Q: The target is a bacterial YdhG-like domain-containing protein: MAETSRIDAYLNRLPEDQRTALNRVRKQVRSLLPNAEETISYGMPAFKVGDRAVVWFAGWKAHCSIYPLTDRFLRSHSEALKGFQRTKGSLHFTPAVPIPDDLLAALVRERLGDLEREGPGE

The starting nanobody, numbered sequentially along its chain, is: EVQLLESGGGEVQPGGSLRLSCAASGFTFSDYIMSWYRQAPGKQREWVSTIDPDGDTNYAESVKGRFTISRDNAKNTLYLQMSSLRAEDTAVYYCARGDLWEIVGVDDGDDVWGQGTLVTVKP

Predicted complex (target, then binder):
Amino acid sequence: MAETSRIDAYLNRLPEDQRTALNRVRKQVRSLLPNAEETISYGMPAFKVGDRAVVWFAGWKAHCSIYPLTDRFLRSHSEALKGFQRTKGSLHFTPAVPIPDDLLAALVRERLGDLEREGPGE
Amino acid sequence: EVQLLESGGGEVQPGGSLRLSCAASGFTFSDYIMSWYRQAPGKQREWVSTIDPDGDTNYAESVKGRFTISRDNAKNTLYLQMSSLRAEDTAVYYCARGDLWEIVGVDDGDDVWGQGTLVTVKP
Repeated sequence: MAETSRIDAYLNRLPEDQRTALNRVRKQVRSLLPNAEETISYGMPAFKVGDRAVVWFAGWKAHCSIYPLTDRFLRSHSEALKGFQRTKGSLHFTPAVPIPDDLLAALVRERLGDLEREGPGE
Repeated sequence: EVQLLESGGGEVQPGGSLRLSCAASGFTFSDYIMSWYRQAPGKQREWVSTIDPDGDTNYAESVKGRFTISRDNAKNTLYLQMSSLRAEDTAVYYCARGDLWEIVGVDDGDDVWGQGTLVTVKP
């Protein structure tokens, strides 16, 4: 039986434009986190390193989201985040206005740095 | 102290409806992703539905089209409207607070859980 990942199953149920946009996010996160487990957490795609989730992303009715968007990241990348809607902890984007590759990479790398400062098991 | 208190469970006939509530206190409810889980006797806890701070929702395939998650941020209350109930929906239902920006990453449902409310769908 083909092993369709849980993220594949999630993405296959989305409209084509969201599926394409989120597959691009997934591919880049996978390249940044080659040892991460791809899973579903809170009903949405997540990448985990060890027992610690690094990022979540999802397709919603009117937009896509990536989590977490920390206050630290928001302050340090405020210019690059211009033109993207945000809620607390969430960066919104759409297939028409995707997250730039370098901004996504920065979000993942800074999240890893935050987790590393906590140390294992914290 | 962070607390979640589920209510609204009970016995119902197949095809019936119930509305579950979860009263939240001790935190800024509107800031958090909230979820429902359920656990039938002898089974592992199963994710049911999630609603984020924006009101966007997602459902397990087994309940899609029959259950509706909602929240009232003014009342700090999470809801689950269940309809077309089946015997397979019999379980203890739990409300859970998720924290996607917690630095120590924990998988779903580890943060805060309620005590649960029992839903019994008669065979």

A: All structures and binding effects discussed here are computed predictions, not measurements.

Q: The first step makes Thr57Leu and Asn58Ile in the binder's CDR2. Thr57 grazes target Trp60, while Asn58 rests against that ring and hydrogen-bonds to the backbone of target Gly43. What happens?

A: The variant scores level with the starting design, which remains the parent, the design on which changes are made. Leu57 still only grazes Trp60, and Ile58 lies against Gly43 and Trp60. Nonpolar contact may offset the lost hydrogen bond.

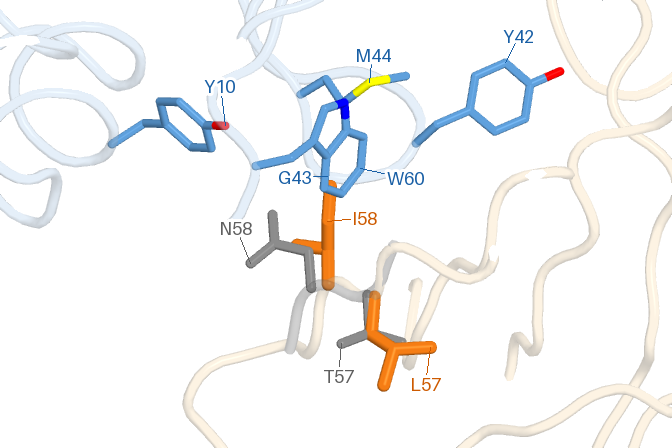
Thr57Leu and Asn58Ile near target Tyr42, Gly43 and Trp60, with old side chains gray, new ones orange and target residues blue. Throughout, dashed lines are the polar contacts of just the one model drawn; the text counts only contacts that most of the models share.

Q: What about Ser35Phe with Asp56Phe? Ser35 in CDR1 brushes target Tyr42, and Asp56 in CDR2 leans on target Trp60 and hydrogen-bonds to His63.

A: This pair scores below the parent and is dropped. The variant cannot be placed reliably on the target, so contacts offer no explanation.

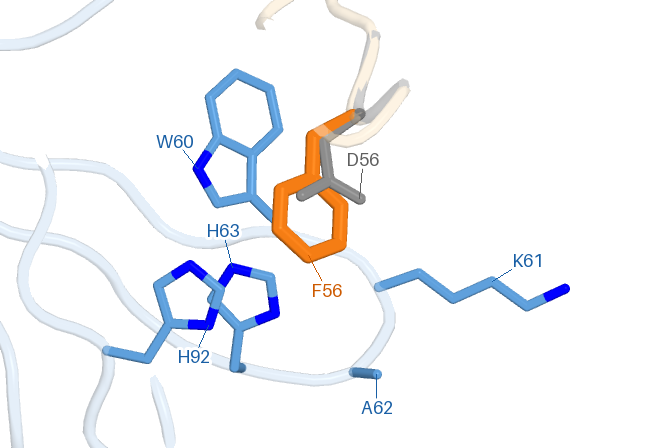
Asp56Phe near target Trp60 and His63, with the variant laid onto the parent's pose.

Q: In CDR3, Ile103 sits against Leu115 on a target helix. How does Ile103Gly fare?

A: It is predicted to bind more tightly and becomes the parent. Gly103 makes only glancing contact with target Arg52, Arg111 and Leu115, so added packing is not the cause. Glycine takes little room and allows unusual backbone angles, which may help the loop settle.

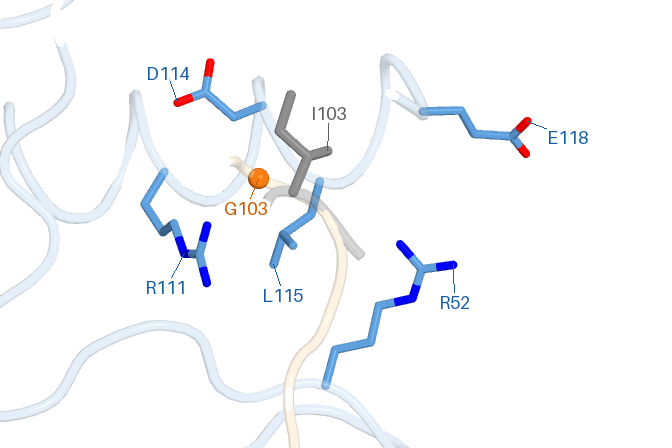
Ile103Gly beside target Arg52, Arg111 and Leu115.

Q: Binder Asp31 lies against target Lys88 and forms a salt bridge with it, while binder Gly98 just reaches target Tyr42. What do Asp31Trp and Gly98Ile do?

A: The modelled interface deteriorates, and the parent stays. Trp31 rests on Lys88 and Ile98 on Tyr42, but the salt bridge disappears, as does a hydrogen bond from binder Asp54 to target His92. The added bulk apparently fails to repay those polar losses.

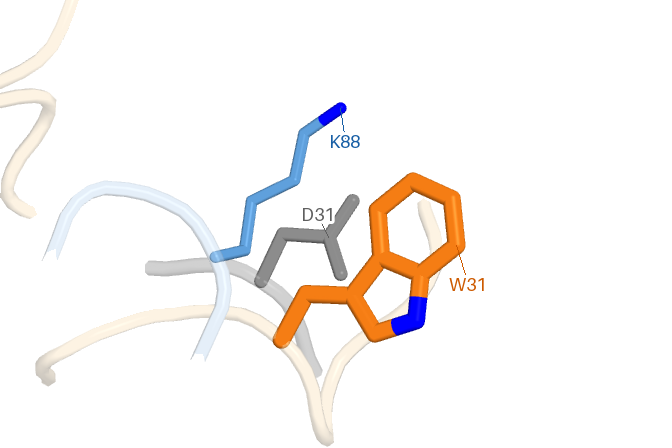
Asp31Trp next to target Lys88.

Q: And Trp101Pro with Gly105Gln? In CDR3, Trp101 covers target loop residues Lys88 and Gly89, and Gly105 skims target Arg52.

A: They are predicted to diminish binding sharply and are set aside. No dependable binding position emerges. Proline removes a broad ring and restricts the backbone, while glutamine takes away glycine's freedom, so either could upset the loop.

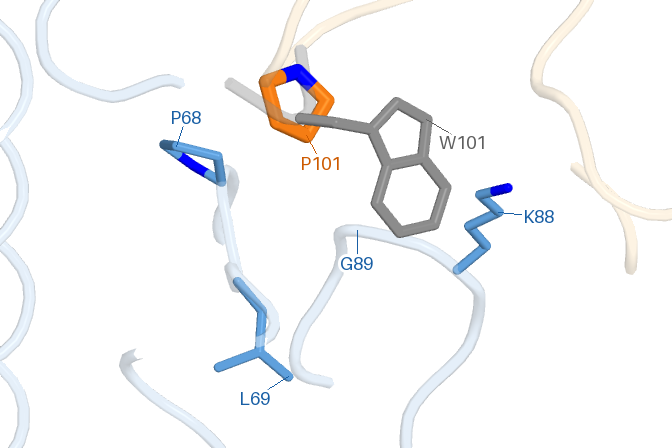
Trp101Pro near target Pro68, Lys88 and Gly89.

Q: The next step pairs Trp101Glu, at that same Lys88 and Gly89 contact, with Val104Thr. Val104 lightly touches target Arg52, Arg111 and Leu115. What is the result?

A: Predicted binding is about unchanged, so the parent is retained. Glu101 barely reaches Arg111, Thr104 brushes target Arg52 and Glu118, and binder Asn58 loses its bond to target Gly43. The contacts do not explain this tolerance, but the tryptophan seems replaceable in this setting.

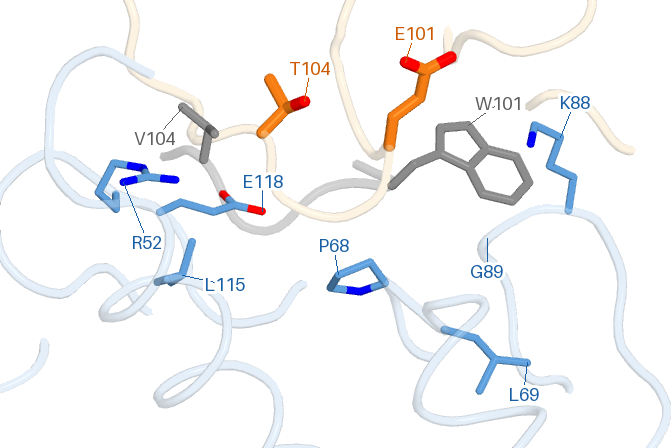
Trp101Glu and Val104Thr among target Arg52, Lys88, Gly89 and Leu115.

Q: Binder Asp56 still contacts target Trp60 and His63, and the backbone of binder Glu102 hydrogen-bonds to target Arg111. What follows from Asp56Asn with Glu102Lys?

A: The modelled interface improves greatly, and both changes carry forward. Asn56 keeps only the Trp60 contact, and the backbone of Lys102 bonds to target Arg52. Elsewhere, binder Asp54 gains a hydrogen bond to target Ser90, binder Asn58 replaces Thr50 in bonding to the target's Tyr42 backbone, and binder Glu61 loses a salt bridge to target Arg13. Shedding two negative charges may favor this arrangement, though neither change can be credited alone.

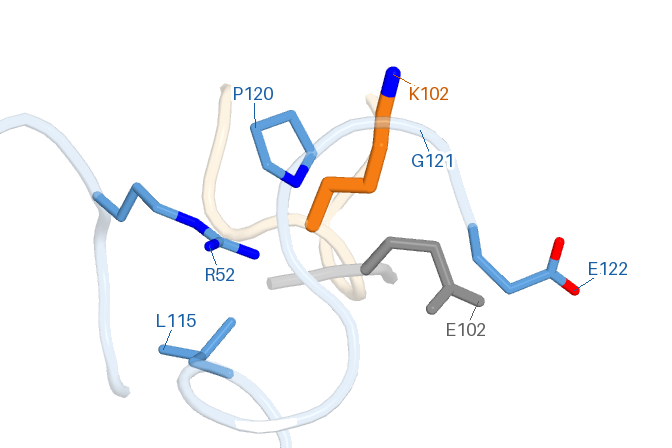
Glu102Lys near target Arg52, Leu115 and Glu122, with the old binder laid onto the new pose.

Q: In CDR1, Asp31 rests on target Lys88 and Ile33 on target Tyr42. How do Asp31Ile and Ile33Gly compare?

A: They score far below the parent and are discarded. Ile31 hardly meets Lys88, Gly33 has no lasting contact, and the binder shifts. Its Asp99 gains bonds to Tyr42, but its Asp54 loses packing on target Thr87 and the bond to Ser90. Removing Ile33 may take away a support for the original orientation.

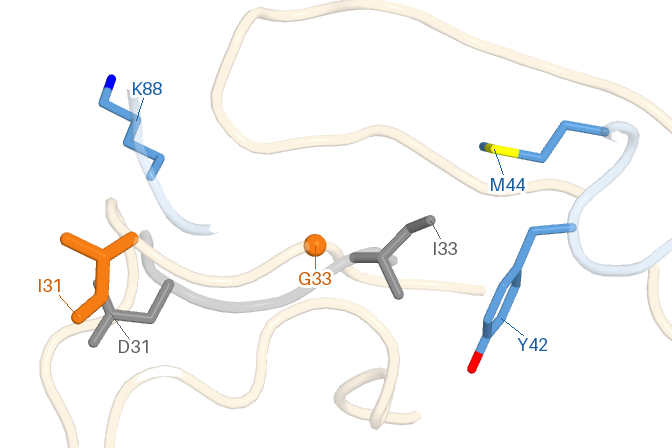
Asp31Ile and Ile33Gly with target Tyr42, Met44 and Lys88.

Q: What of Asp54Arg with Gly103Glu? Asp54 sits against target Thr87 and hydrogen-bonds to it, Ser90 and His92. Gly103 now shares a backbone-to-backbone hydrogen bond with target Ala53.

A: The pair is predicted to destabilize the complex severely, so neither is kept. The binder moves, with Arg54 lying on target His63 and bonding to His92, and Glu103 forming a salt bridge with target Arg72. CDR3 loses backbone bonds to target Ala53, Arg52 and Arg111. Both sites probably suit smaller residues, and one new salt bridge seems poor compensation.

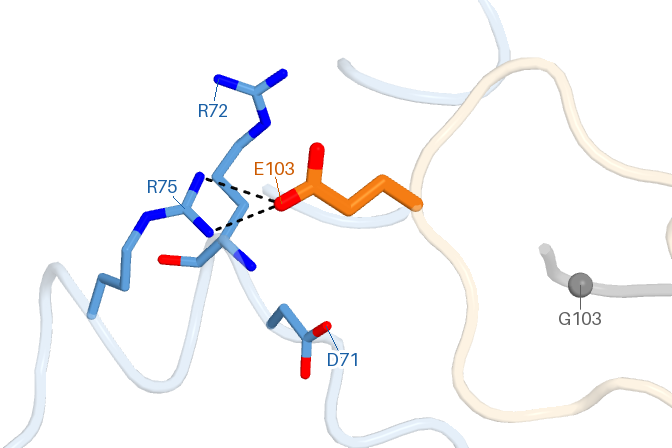
Gly103Glu near target Asp71, Arg72 and Arg75, with the old binder laid onto the new pose.

Q: Binder Trp101 now spans target Pro68, Thr70, Lys88 and Gly89, and its backbone bonds to Arg111. Binder Lys102 has its backbone bond to target Arg52. What about Trp101Phe with Lys102Asn?

A: This variant is predicted to bind more weakly, and the parent stands. Phe101 keeps only Gly89 and the Arg111 bond, Asn102 finds no steady partner, and binder Gly103 loses its bond to target Ala53. A smaller ring and a looser loop could both contribute.

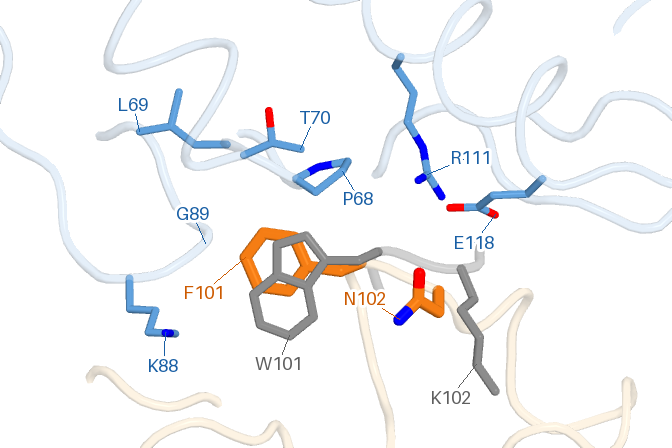
Trp101Phe and Lys102Asn near target Pro68, Thr70, Gly89 and Arg111.

Q: And Lys102Thr alone, where the lysine's backbone bonds to target Arg52?

A: It scores below the parent, so lysine stays. Thr102 preserves that bond, and binder Val106 and Asp107 gain contact with target Ser41. However, binder Trp101 leaves target Lys88, and binder Asn58 loses contacts with target Tyr42 and Gly43. Lysine may help indirectly, through charge or loop shape.

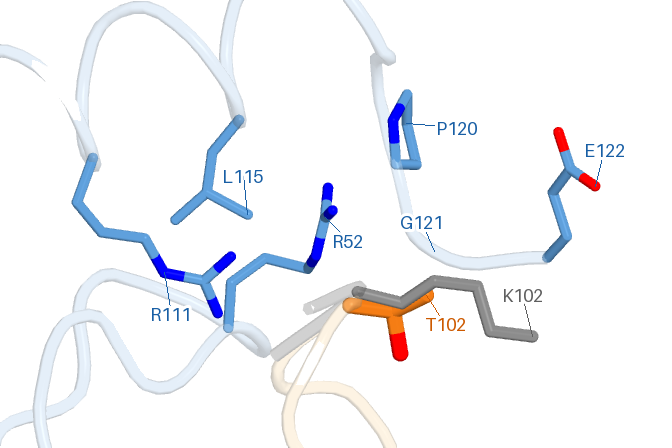
Lys102Thr beside target Arg52, Arg111 and Glu122.

Q: Next come Asn56His and Leu100Val. Asn56 leans on target Trp60, while Leu100 nestles against target Tyr42, Trp56 and Tyr67, with a backbone bond to Arg111. How do they do?

A: Together they are predicted to boost binding, and this variant becomes the parent. His56 lies against Trp60 and hydrogen-bonds to both it and target His63. Val100 touches target Trp56 and Pro68, giving up leucine's other contacts. Histidine's flat, polar ring can pack and bond at once, which may explain the gain, though valine's share is unknown.

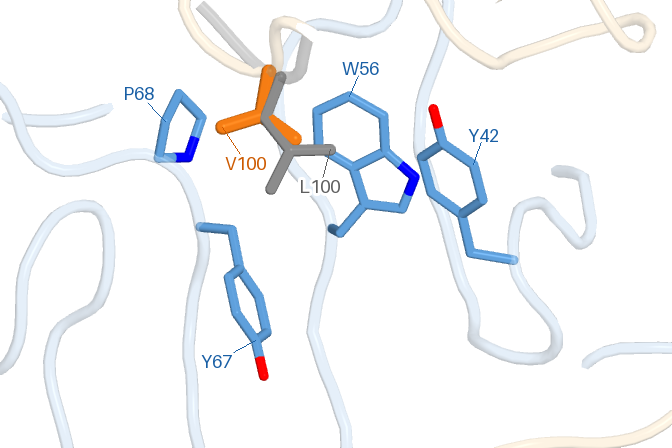
Leu100Val among target Tyr42, Trp56, Tyr67 and Pro68.

Q: With binder His56 resting on target Trp60 and bonded to it and His63, what does His56Gln do?

A: The modelled interface deteriorates badly, and histidine is retained. Gln56 touches both residues but bonds to neither. Among other rearrangements, binder Asp54 and Asn58 lose their bonds to target Thr87 and Tyr42, respectively. Polarity alone seems insufficient without the ring's geometry.

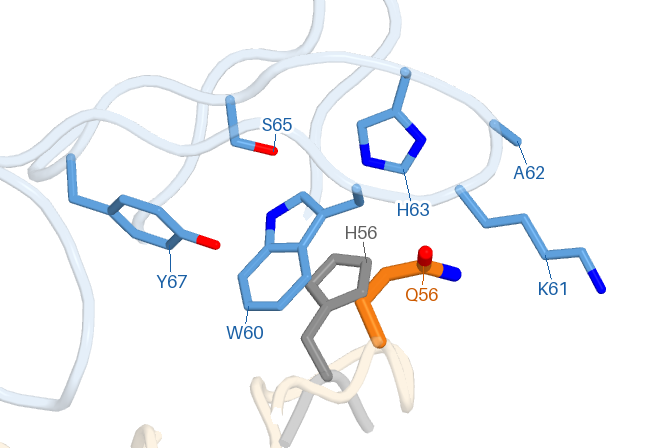
His56Gln near target Trp60, His63 and Tyr67.

Q: And His56Val, at the same contact with target Trp60 and His63?

A: It is predicted to bind far more weakly and is dropped. Val56 still meets Trp60, but its side chain cannot hydrogen-bond, and CDR3 loses contacts with target Pro68, Leu69 and Ser41. This supports the inference that the site rewards packing and bonding together.

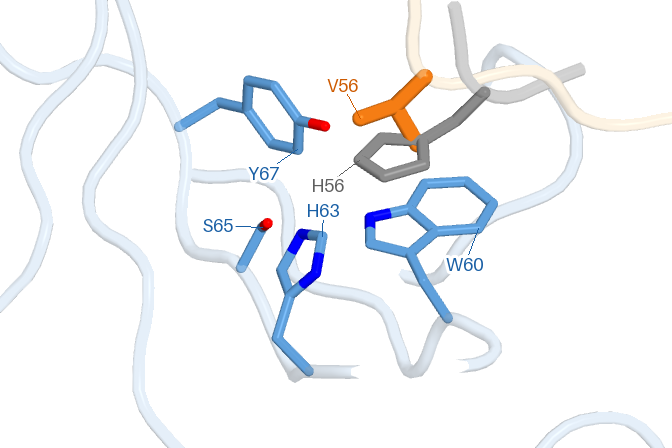
His56Val beside target Trp60, His63 and Ser65.

Q: What about Pro53Gln with Trp101Asn? Pro53 grazes target Lys88. Trp101 covers target Pro68, Thr70, Lys88 and Gly89, and bonds to Arg111 and the Leu69 backbone.

A: The pair is predicted to diminish binding, leaving the parent in place. Gln53 gains a hydrogen bond to the Lys88 backbone, but Asn101 keeps only its backbone bond to Arg111. Binder Val100 and Val106 also lose some packing. Asparagine is probably too small to cover this patch, although the earlier tolerance of glutamate suggests that the parent or the accompanying change matters.

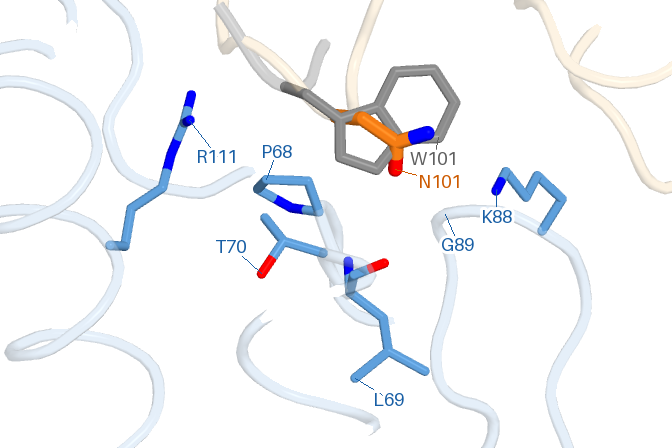
Trp101Asn near target Pro68, Leu69, Thr70 and Lys88.

Q: Binder Val106 fits against target Lys48, Asp51, Arg52 and Ala53. How does Val106Tyr fare?

A: It is predicted to destabilize the complex and is not adopted. Tyr106 reaches only Asp51, and binder Gly105 loses its backbone bond to target Ser41. The ring is likely too large for the niche that valine occupies.

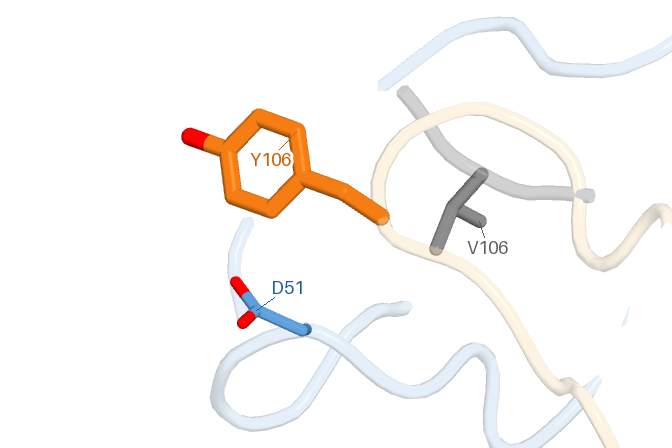
Val106Tyr beside target Asp51, with the old binder laid onto the new pose.

Q: What happens with Asp31Asn and Val106Thr, where Asp31 rests on target Lys88 and Val106 occupies that same niche?

A: The variant scores below the parent, which stays. Asn31 still meets Lys88, but Thr106 keeps only target Lys48, and binder Trp101 loses its hold on target Pro68 and Leu69. Threonine resembles valine in shape, so its polar hydroxyl may be the drawback, though the lost charge at 31 could also count.

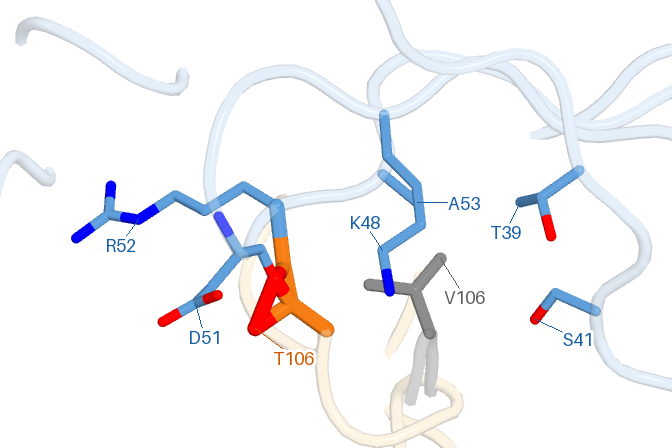
Val106Thr among target Lys48, Asp51, Arg52 and Ala53.

Q: Binder Gly103 hydrogen-bonds, backbone to backbone, with Ala53 on a target strand. What does Gly103Pro do?

A: It is predicted to bind much more weakly, so glycine remains. Pro103 presses against target Arg52, Leu115 and Glu118, but the Ala53 bond is gone. Binder Asp108 gains a backbone bond to target Tyr42, while binder Trp101 and Gly105 lose theirs to target Arg111 and Ser41. Proline is rigid and lacks a backbone NH, which probably keeps the loop from lying along the strand.

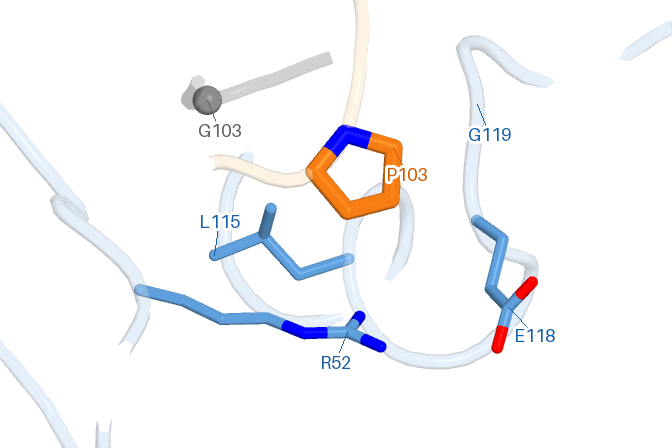
Gly103Pro near target Arg52, Leu115 and Glu118, with the old binder laid onto the new pose.

Q: Which design comes out best overall?

A: The one carrying Asp56His, Leu100Val, Glu102Lys and Ile103Gly scores far above the start, with a confidently predicted interface. Its sequence is: EVQLLESGGGEVQPGGSLRLSCAASGFTFSDYIMSWYRQAPGKQREWVSTIDPDGHTNYAESVKGRFTISRDNAKNTLYLQMSSLRAEDTAVYYCARGDVWKGVGVDDGDDVWGQGTLVTVKP

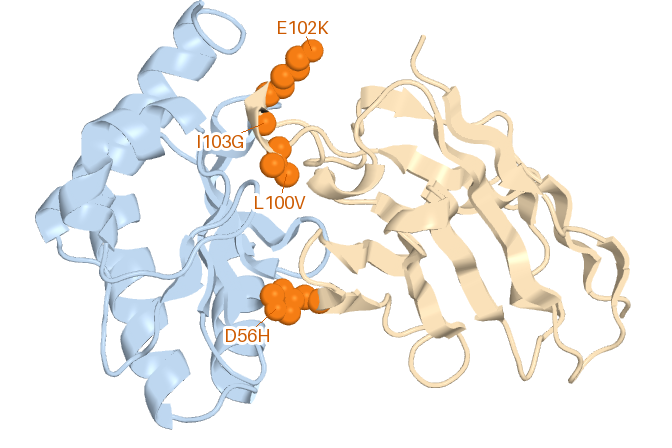
The whole final complex, with the target pale blue, the binder pale orange and side chains that differ from the start as orange spheres.

Q: What does this target want from a binder?

A: In CDR2, the predictions favor histidine at 56, packing and hydrogen-bonding at target Trp60 and His63. Short polar residues surround it: binder Asp52 bonds to target Tyr67, Asp54 to target Thr87 and His92, and Asn58 to the target's Tyr42 backbone. Binder Ile33, Trp47, Thr50 and Asp110 gather around that tyrosine, and binder Asp31 meets target Lys88.

In CDR3, they favor glycine at 103 and lysine at 102, in a loop whose backbone bonds to target Ser41, Arg52, Ala53 and Arg111. The best design also has a compact nonpolar residue at 100 against target Trp56 and Pro68, a broad tryptophan at 101 across the target's Pro68 and Lys88 loops, and valine at 106, beside binder Asp107 and its salt bridge to target Lys48.

The predictions argue most directly against glutamine or valine at 56, threonine at 102, isoleucine or proline at 103, and tyrosine at 106. Glycine at 33, arginine at 54, proline at 101 and glutamate at 103 also look risky, though each appears only alongside another change.